# Shaping a minibinder for putative steroid dehydrogenase 2

The target is putative steroid dehydrogenase 2 from Caenorhabditis elegans.

Target sequence: MDIQWFATGVGAAVVLYIFYHFIRIILNILVPYAFCQPIDLKKKAGASWAVVTGATDGIGKSYSFELARRGFNVYIVSRTQSKLEQTKKDILEKQPDIEVRFATYDFTNPSVTDYEKLLSKLNEVSVGILINNVGMFFDYPEMLHKINGGIDSIANVIIINTLPATLLSAGILPQMVSRKAGIIVNIGSFAGVVKLAEWSIYSATKKYVEWLTGCLRKEYSHHGIIFQAITPAMVATKMAGNPNTSFFCPDSDTFARSALNTIGHASETTGYIAHQIQCEILKLLPDFVIDRSIKKGNAEFREKALAKSENKPLA

Starting binder: SFEKDLKKFYKSLRKSLKKAAKIAKKLAKKGNPVLAILLIFFVFYREFVKFAYNSDGFNGFFFFPF

The two are predicted to dock like this:
Amino acid sequence: MDIQWFATGVGAAVVLYIFYHFIRIILNILVPYAFCQPIDLKKKAGASWAVVTGATDGIGKSYSFELARRGFNVYIVSRTQSKLEQTKKDILEKQPDIEVRFATYDFTNPSVTDYEKLLSKLNEVSVGILINNVGMFFDYPEMLHKINGGIDSIANVIIINTLPATLLSAGILPQMVSRKAGIIVNIGSFAGVVKLAEWSIYSATKKYVEWLTGCLRKEYSHHGIIFQAITPAMVATKMAGNPNTSFFCPDSDTFARSALNTIGHASETTGYIAHQIQCEILKLLPDFVIDRSIKKGNAEFREKALAKSENKPLA
Amino acid sequence: SFEKDLKKFYKSLRKSLKKAAKIAKKLAKKGNPVLAILLIFFVFYREFVKFAYNSDGFNGFFFFPF
């Protein structure tokens, strides 16, 4: 065998590998967002209630509204009772024929006893879909030892981004297993898909959510339960600073509708076609390019955030 | 400017692909069409990585603070 035939064989394998990955990129974008029709979520869930955490603002609120529009009764869980009361009223104005319940919970509270009380309330209804959306963000990117608010802030982010999704899933799964049907959606972030300097805790907690979802999907593979991880990029929310909407930065209602349409078609996806395009392009780049981009973006973000806090008077 | 960066990318890409096309034709004539294809892929990828690394507009496209 001469060296040219061996080199040609190796080269052909490399070309086929490149082509395979190009096709995968196209399918990851087109199948969930262009080629598949939305499933009947209420039929697939096997029960009529949707539980949504972090439901009074942003993506969580939009999930609650869209699930109500699709005929679910909605159980919303957030920290502030007055916001829950207003969100309930707003949902019922648009969807008067469904039921809405709420419960207050401060998800920075790690108390197992308090989680057992919350789960007792949630298990009073047949939960078809659980949306684990509650989460928290840092004021700006910073090295771990210099994070604003110190170890108290670090602990709160770890607790709120990991514990609710874990414990609420564990406590609701028994009824889903008994019914052999259910849907659990865990809202991560694209921040959990890449390692991000100066966002270390946030990135790690969002990776935890993605990783946990994948583990549970394998664990419950014969129980008729769908586990989905959603890893969005920028969505126009108060948490994001109310950016202008664009093709790459949808409003939360547009995002939630798109993400809900991917259930049953994608086990892990960004939730929105433009975010999927961004994600697939980013995966083609070497780490040193991504690291440089993040370093520049972090410096700009921190400068803007510190300038705002310096210029804002005490109320 | 992102538009300025894109024009620079296209100009550099066309120049590099023109040089690579001459080499690729020689490789294909010598019975190495797979190596010719790989050369074209490599040149495109190298130019794309240079653009992504150096373009402030492209870096802004992928920065999402979450």

All structures here are computed rather than measured, so read every effect on binding as a prediction.

## The second helix and the tail

Problem: With the starting binder as the baseline, what happens with methionine in place of Tyr45 and leucine in place of Phe66?

Solution: The mutant ranks lower and cannot be placed reliably on the target. Tyr45, in the binder's second helix, hydrogen-bonds to the backbone of target Leu284, while terminal Phe66 rests against target Ala191, Leu196, Trp199 and Tyr202. Methionine lacks the hydroxyl and leucine offers less surface, so either could be responsible.

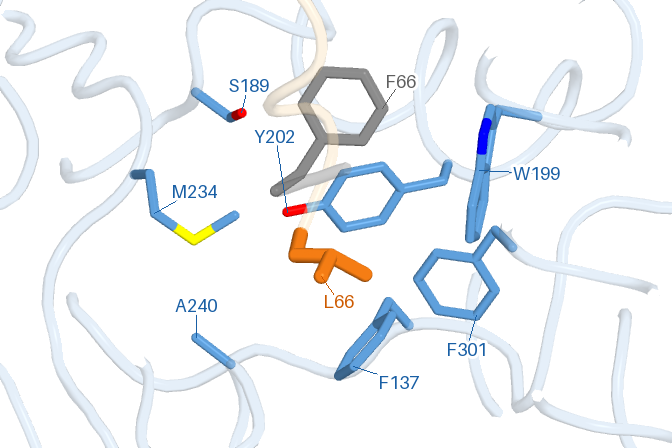
Leucine in place of Phe66 near target Trp199 and Tyr202, with the old side chain gray, the new one orange and target residues blue. Dashes in these pictures mark polar contacts in a single prediction; the text follows the consensus of the predictions, so the two can differ.

Problem: How does the second helix fare with arginine in place of Phe41 and histidine in place of Phe48?

Solution: It ranks far lower, with no dependable binding position. Phe41 covers target Ile18, and Phe48 covers target Ile281 and Leu285. These hydrocarbon partners probably offer little to charged or polar replacements.

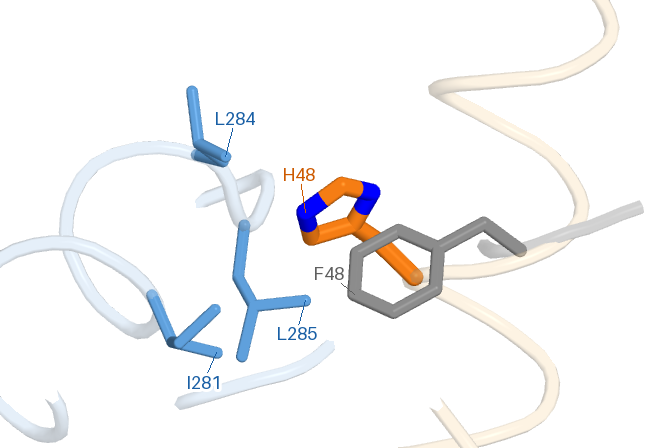
Histidine in place of Phe48, with target Ile281, Leu284 and Leu285.

Problem: What about leucine in place of Tyr45 and serine in place of Ala52?

Solution: This pair ranks far below the baseline, and its placement is uncertain. Leucine cannot make tyrosine's bond to target Leu284, and serine adds a polar group where alanine meets target Leu285. Both are plausible costs.

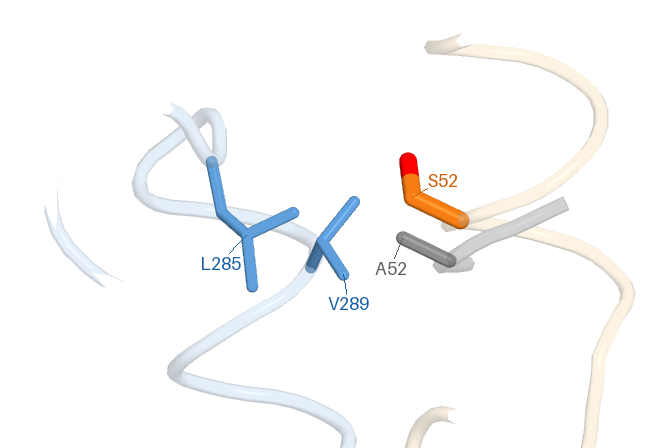
Serine in place of Ala52, with target Leu285 and Val289.

## The third helix and its neighbors

Problem: In the third helix, what follows from leucine in place of Phe62 and tyrosine in place of Phe63?

Solution: The mutant ranks higher and becomes the baseline. Position 62 moves from target Gln278, Ile281 and Leu282 to Leu285 and Ser293. Tyr63 keeps the old ring's contacts with target Gly297, Asn298 and Phe301, adds Ile294, and hydrogen-bonds to Trp199 and Asn298. A ring with a polar tip seems suited to this mixed surface, though leucine may share the credit.

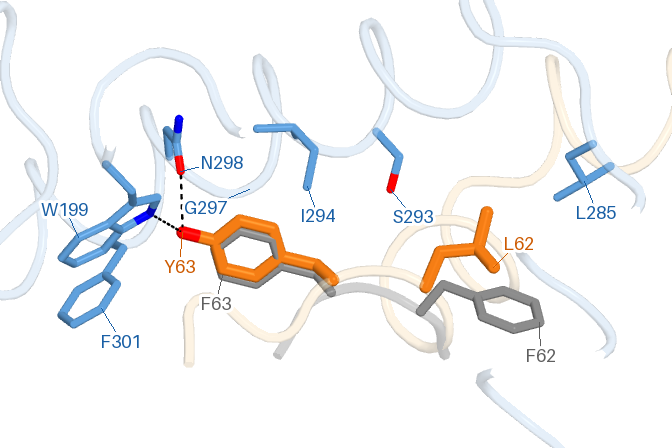
Leucine in place of Phe62 and tyrosine in place of Phe63, with target Trp199, Leu285, Ser293 and Asn298.

Problem: Where does a mutant land with lysine in place of Ala21 and phenylalanine in place of Pro65?

Solution: It ranks about level, so the baseline stays. Position 21, in the first helix, has no lasting target contact in either form. Position 65 trades target Trp199 and Phe301 for Phe190, Leu196, Leu282 and Ile294, while binder Phe66 loses a backbone hydrogen bond to target Ser189. Gains and losses may cancel.

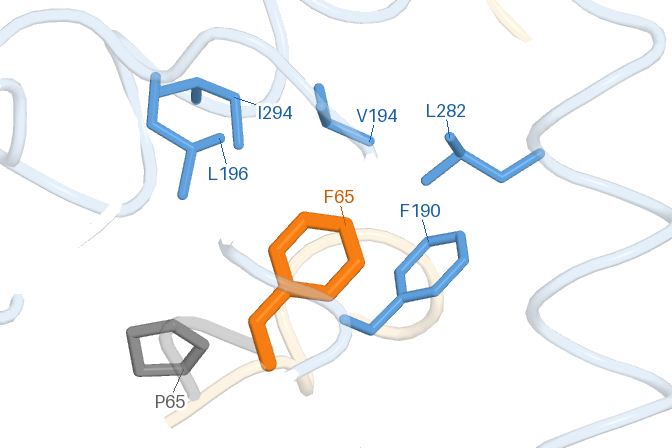
Phenylalanine in place of Pro65 near target Phe190, Leu196, Leu282 and Ile294, with the old binder overlaid on the new pose.

Problem: Consider valine in place of Arg46, aspartate in place of Asn59 and phenylalanine in place of Tyr63. Which way does the ranking go?

Solution: The mutant ranks lower. Position 46 makes no regular target contact either way. Asp59 gains a salt bridge with target Lys296 but loses the backbone hydrogen bond to Ser293. Phe63 gives up the bonds to target Trp199 and Asn298 and the contacts with Ile294 and Phe301. This fits a useful role for the tyrosine hydroxyl without isolating it.

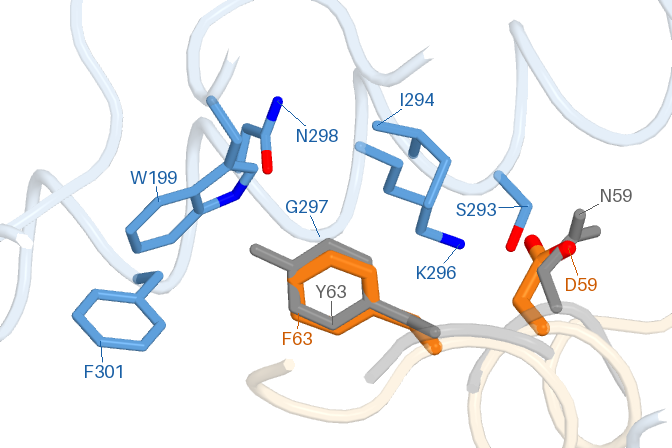
Aspartate in place of Asn59 and phenylalanine in place of Tyr63, with target Trp199, Ser293, Lys296 and Asn298.

## Along both contact helices

Problem: What comes of alanine in place of Tyr45 and tryptophan in place of Tyr53?

Solution: The ranking is far lower, and no convincing placement emerges. Alanine cannot supply the bond to target Leu284. Tyr53 lies against target Phe288, Val289 and Arg292, where a larger ring might fit poorly.

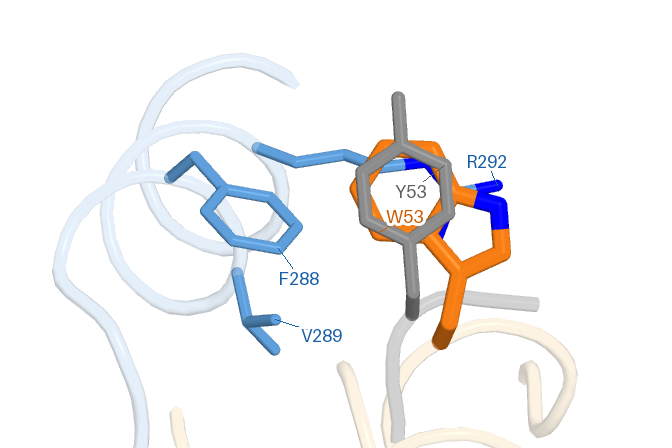
Tryptophan in place of Tyr53, with target Phe288, Val289 and Arg292.

Problem: How do phenylalanine in place of Val34 and glycine in place of Pro65 compare with the baseline?

Solution: Together they rank higher and are carried forward. At the start of the second helix, Phe34 keeps valine's contacts with target Gly11 and Ala12 and extends to Thr8 and Val15. Those small residues plausibly leave room for a ring. Gly65 gives up target Trp199 and Phe301 for only glancing contacts, but its flexibility may help neighboring Phe64 reach target Met234 and Cys249.

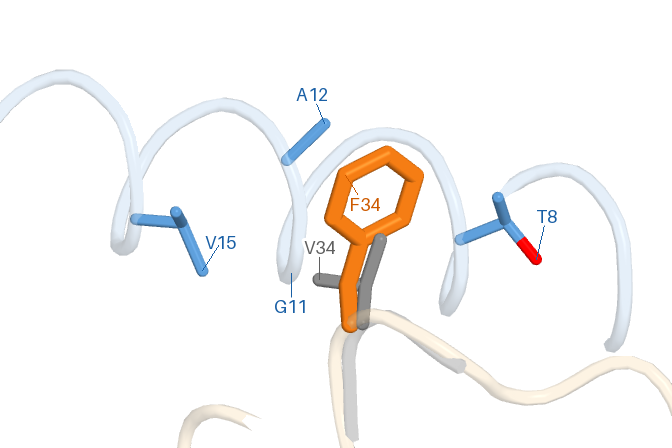
Phenylalanine in place of Val34, with target Thr8, Gly11, Ala12 and Val15.

Problem: What is the effect of alanine in place of Lys30, leucine in place of Asn59 and tryptophan in place of Phe61?

Solution: A higher ranking makes this mutant the baseline. Ala30 only grazes target Gln4, losing a backbone hydrogen bond. Leu59 retains the backbone bond to target Ser293 and adds contact with Arg292, while Trp61 keeps target Phe248 and Gln278 and adds Ile281. The extra nonpolar coverage may explain the gain.

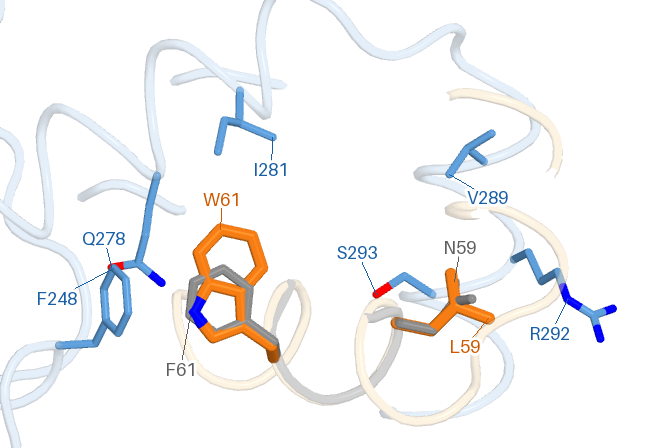
Leucine in place of Asn59 and tryptophan in place of Phe61, with target Phe248, Ile281, Arg292 and Ser293.

Problem: How does the third helix respond to tyrosine in place of Leu62 and proline in place of Phe64?

Solution: The mutant ranks far lower. Leu62 touches target Leu282, Leu285 and Ser293, whereas tyrosine keeps only Leu282. Phe64 spans target Met234, Pro243 and Cys249, whereas proline just brushes Met234. Proline also restricts the backbone, which might contribute to binder Tyr63 losing its bond to target Ser293.

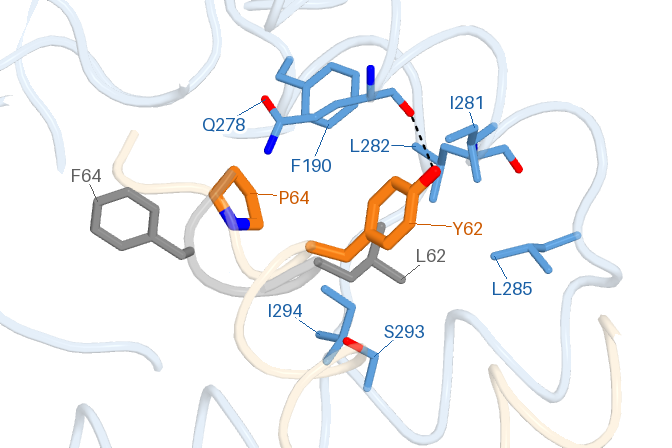
Tyrosine in place of Leu62 and proline in place of Phe64, with target Leu282, Leu285 and Ser293.

Problem: What happens with lysine in place of Tyr45 and valine in place of Leu59?

Solution: These substitutions rank below the baseline. Val59 preserves leucine's contacts with target Arg292 and Ser293, but Lys45 loses the bond to target Leu284 and finds no stable partner. That makes position 45 the likelier cause, although binder Asp56 also switches its salt bridge from target Lys296 to Arg292.

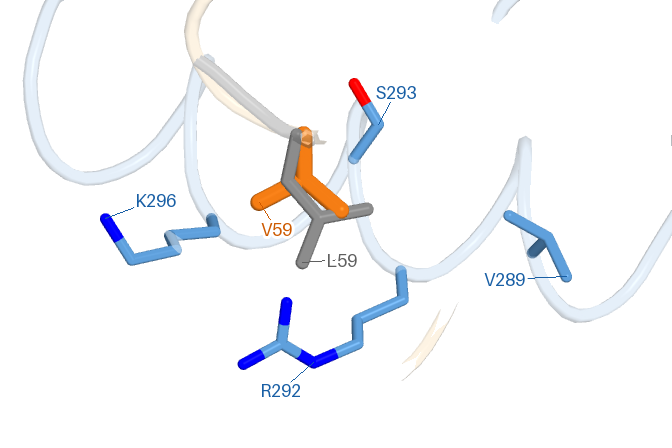
Valine in place of Leu59, with target Arg292, Ser293 and Lys296.

Problem: Where do tryptophan in place of Ala52 and leucine in place of Trp61 leave the design?

Solution: It ranks lower. Trp52 presses against target Ile281 and Leu285, where alanine makes only light contact with Leu285 and Val289. Leu61 loses target Phe248 and Ile281 and scarcely reaches Gln278. The binder shifts, and its Phe58 leaves target Leu285, suggesting that the relocated bulk disturbs the surrounding fit.

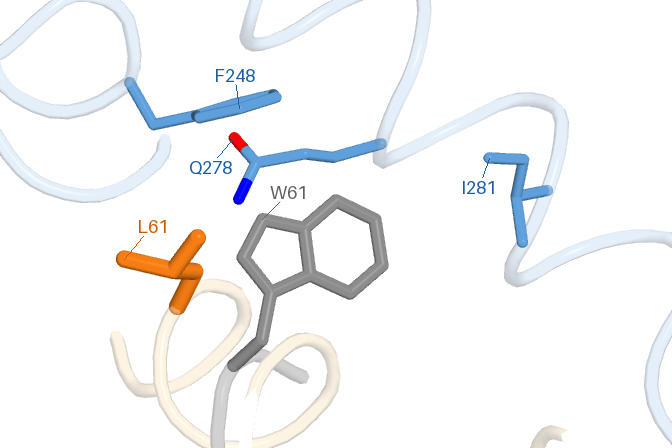
Leucine in place of Trp61, with target Phe248, Gln278 and Ile281.

Problem: What results from glutamate in place of Phe58, lysine in place of Leu59 and tyrosine in place of Phe64?

Solution: Far lower is where this mutant ranks. Glu58 abandons target Ile281 and Leu285 and only skims Lys296. Lys59 loses target Arg292 and Ser293, perhaps repelled by nearby positive charges. Tyr64 exchanges firm contact with target Met234, Pro243 and Cys249 for faint touches. All three add polarity where nonpolar side chains were making contact.

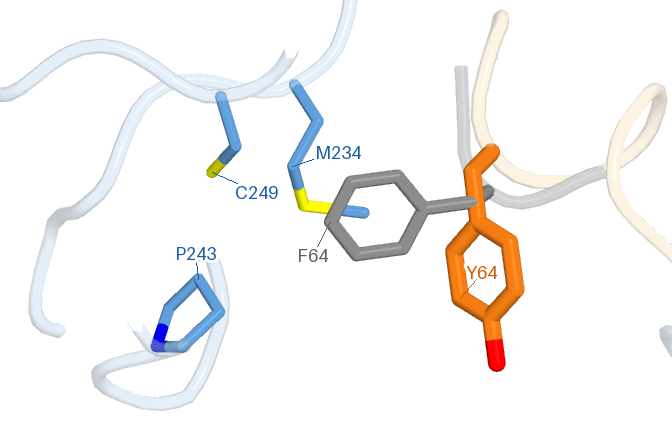
Tyrosine in place of Phe64, with target Met234, Pro243 and Cys249.

## Beside the target's N-terminal helix

Problem: How does the binder fare with glycine in place of Ala20 and tyrosine in place of Leu35?

Solution: It ranks about the same, and neither substitution is kept. Position 20 has no persistent target contact before or after. Leu35 has none either, but Tyr35 lies against target Ala7 and Gly11 and hydrogen-bonds to their backbone. The contacts do not explain the lack of gain, though glycine could weaken the binder's first helix.

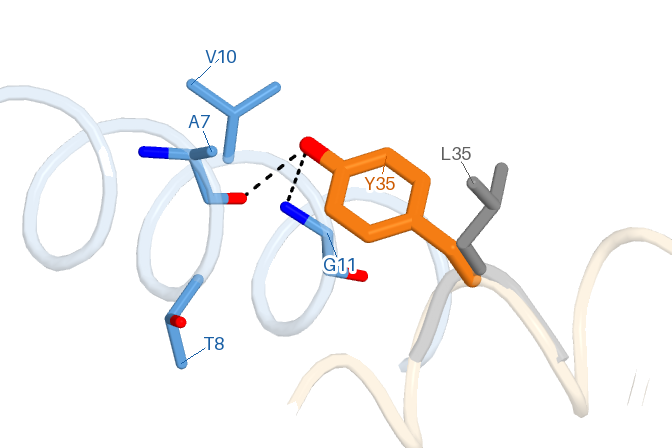
Tyrosine in place of Leu35, with target Ala7, Thr8, Val10 and Gly11.

Problem: What follows from glutamine in place of Asn32 and valine in place of Leu38?

Solution: The mutant ranks higher and takes over as the baseline. Asn32, in the loop before the second helix, has no consistent target contact. The longer glutamine touches target Ala7 and hydrogen-bonds to Thr8 and the backbone of Gln4 and Thr8. Val38 keeps target Val14 but loses Val15. Binder Ala30 also bonds to target Gln4 and binder Leu35 meets target Gly11, so the pair may seat this region more snugly.

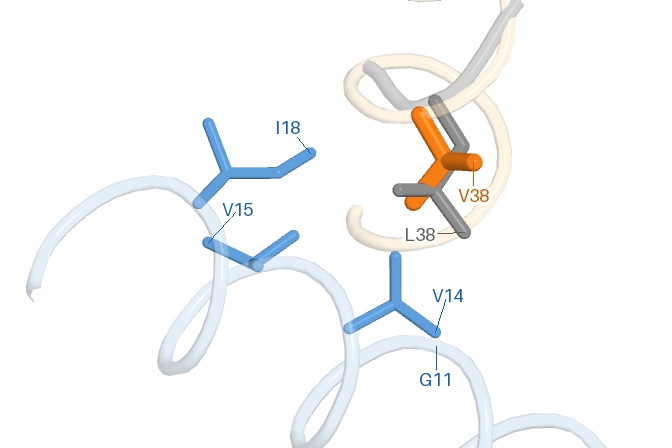
Valine in place of Leu38, with target Gly11, Val14, Val15 and Ile18.

## What the target wants

That last mutant is the best overall, ranking far higher than the start, with a confidently predicted interface.

Final binder: SFEKDLKKFYKSLRKSLKKAAKIAKKLAKAGQPFLAIVLIFFVFYREFVKFAYNSDGFLGWLYFGF

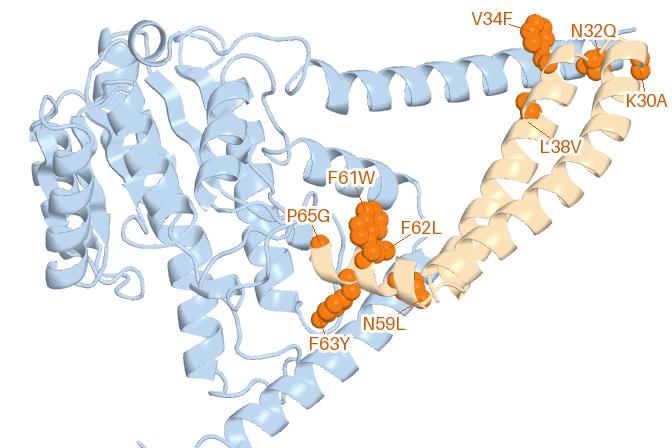
The final complex, with the target pale blue, the binder pale orange and side chains that differ from the start as orange spheres.

The predictions favor a largely nonpolar interface with a few well-placed hydrogen bonds, though every substitution was tested in combination. Along the target's N-terminal helix, they favor binder Gln32 for polar reach, Phe34 over the small residues, and hydrophobic Val38 and Phe41.

Against the target's C-terminal helices, they favor aromatic binder residues at 48, 53, 58 and 61, leucines at 59 and 62, and a small Ala52. Binder Tyr45 and Tyr63 pair rings with hydrogen bonds to target Leu284 and Asn298, while binder Asp56 complements target Lys296. Binder Phe64 and Phe66, separated by glycine, cover the patches around target Met234 and Leu196.

The predictions argue against replacing Tyr45, since every mutant that does so ranks lower. They also disfavor combinations that put charge or polarity on the hydrophobic contacts, add bulk at position 52, or remove the rings at 61 and 64.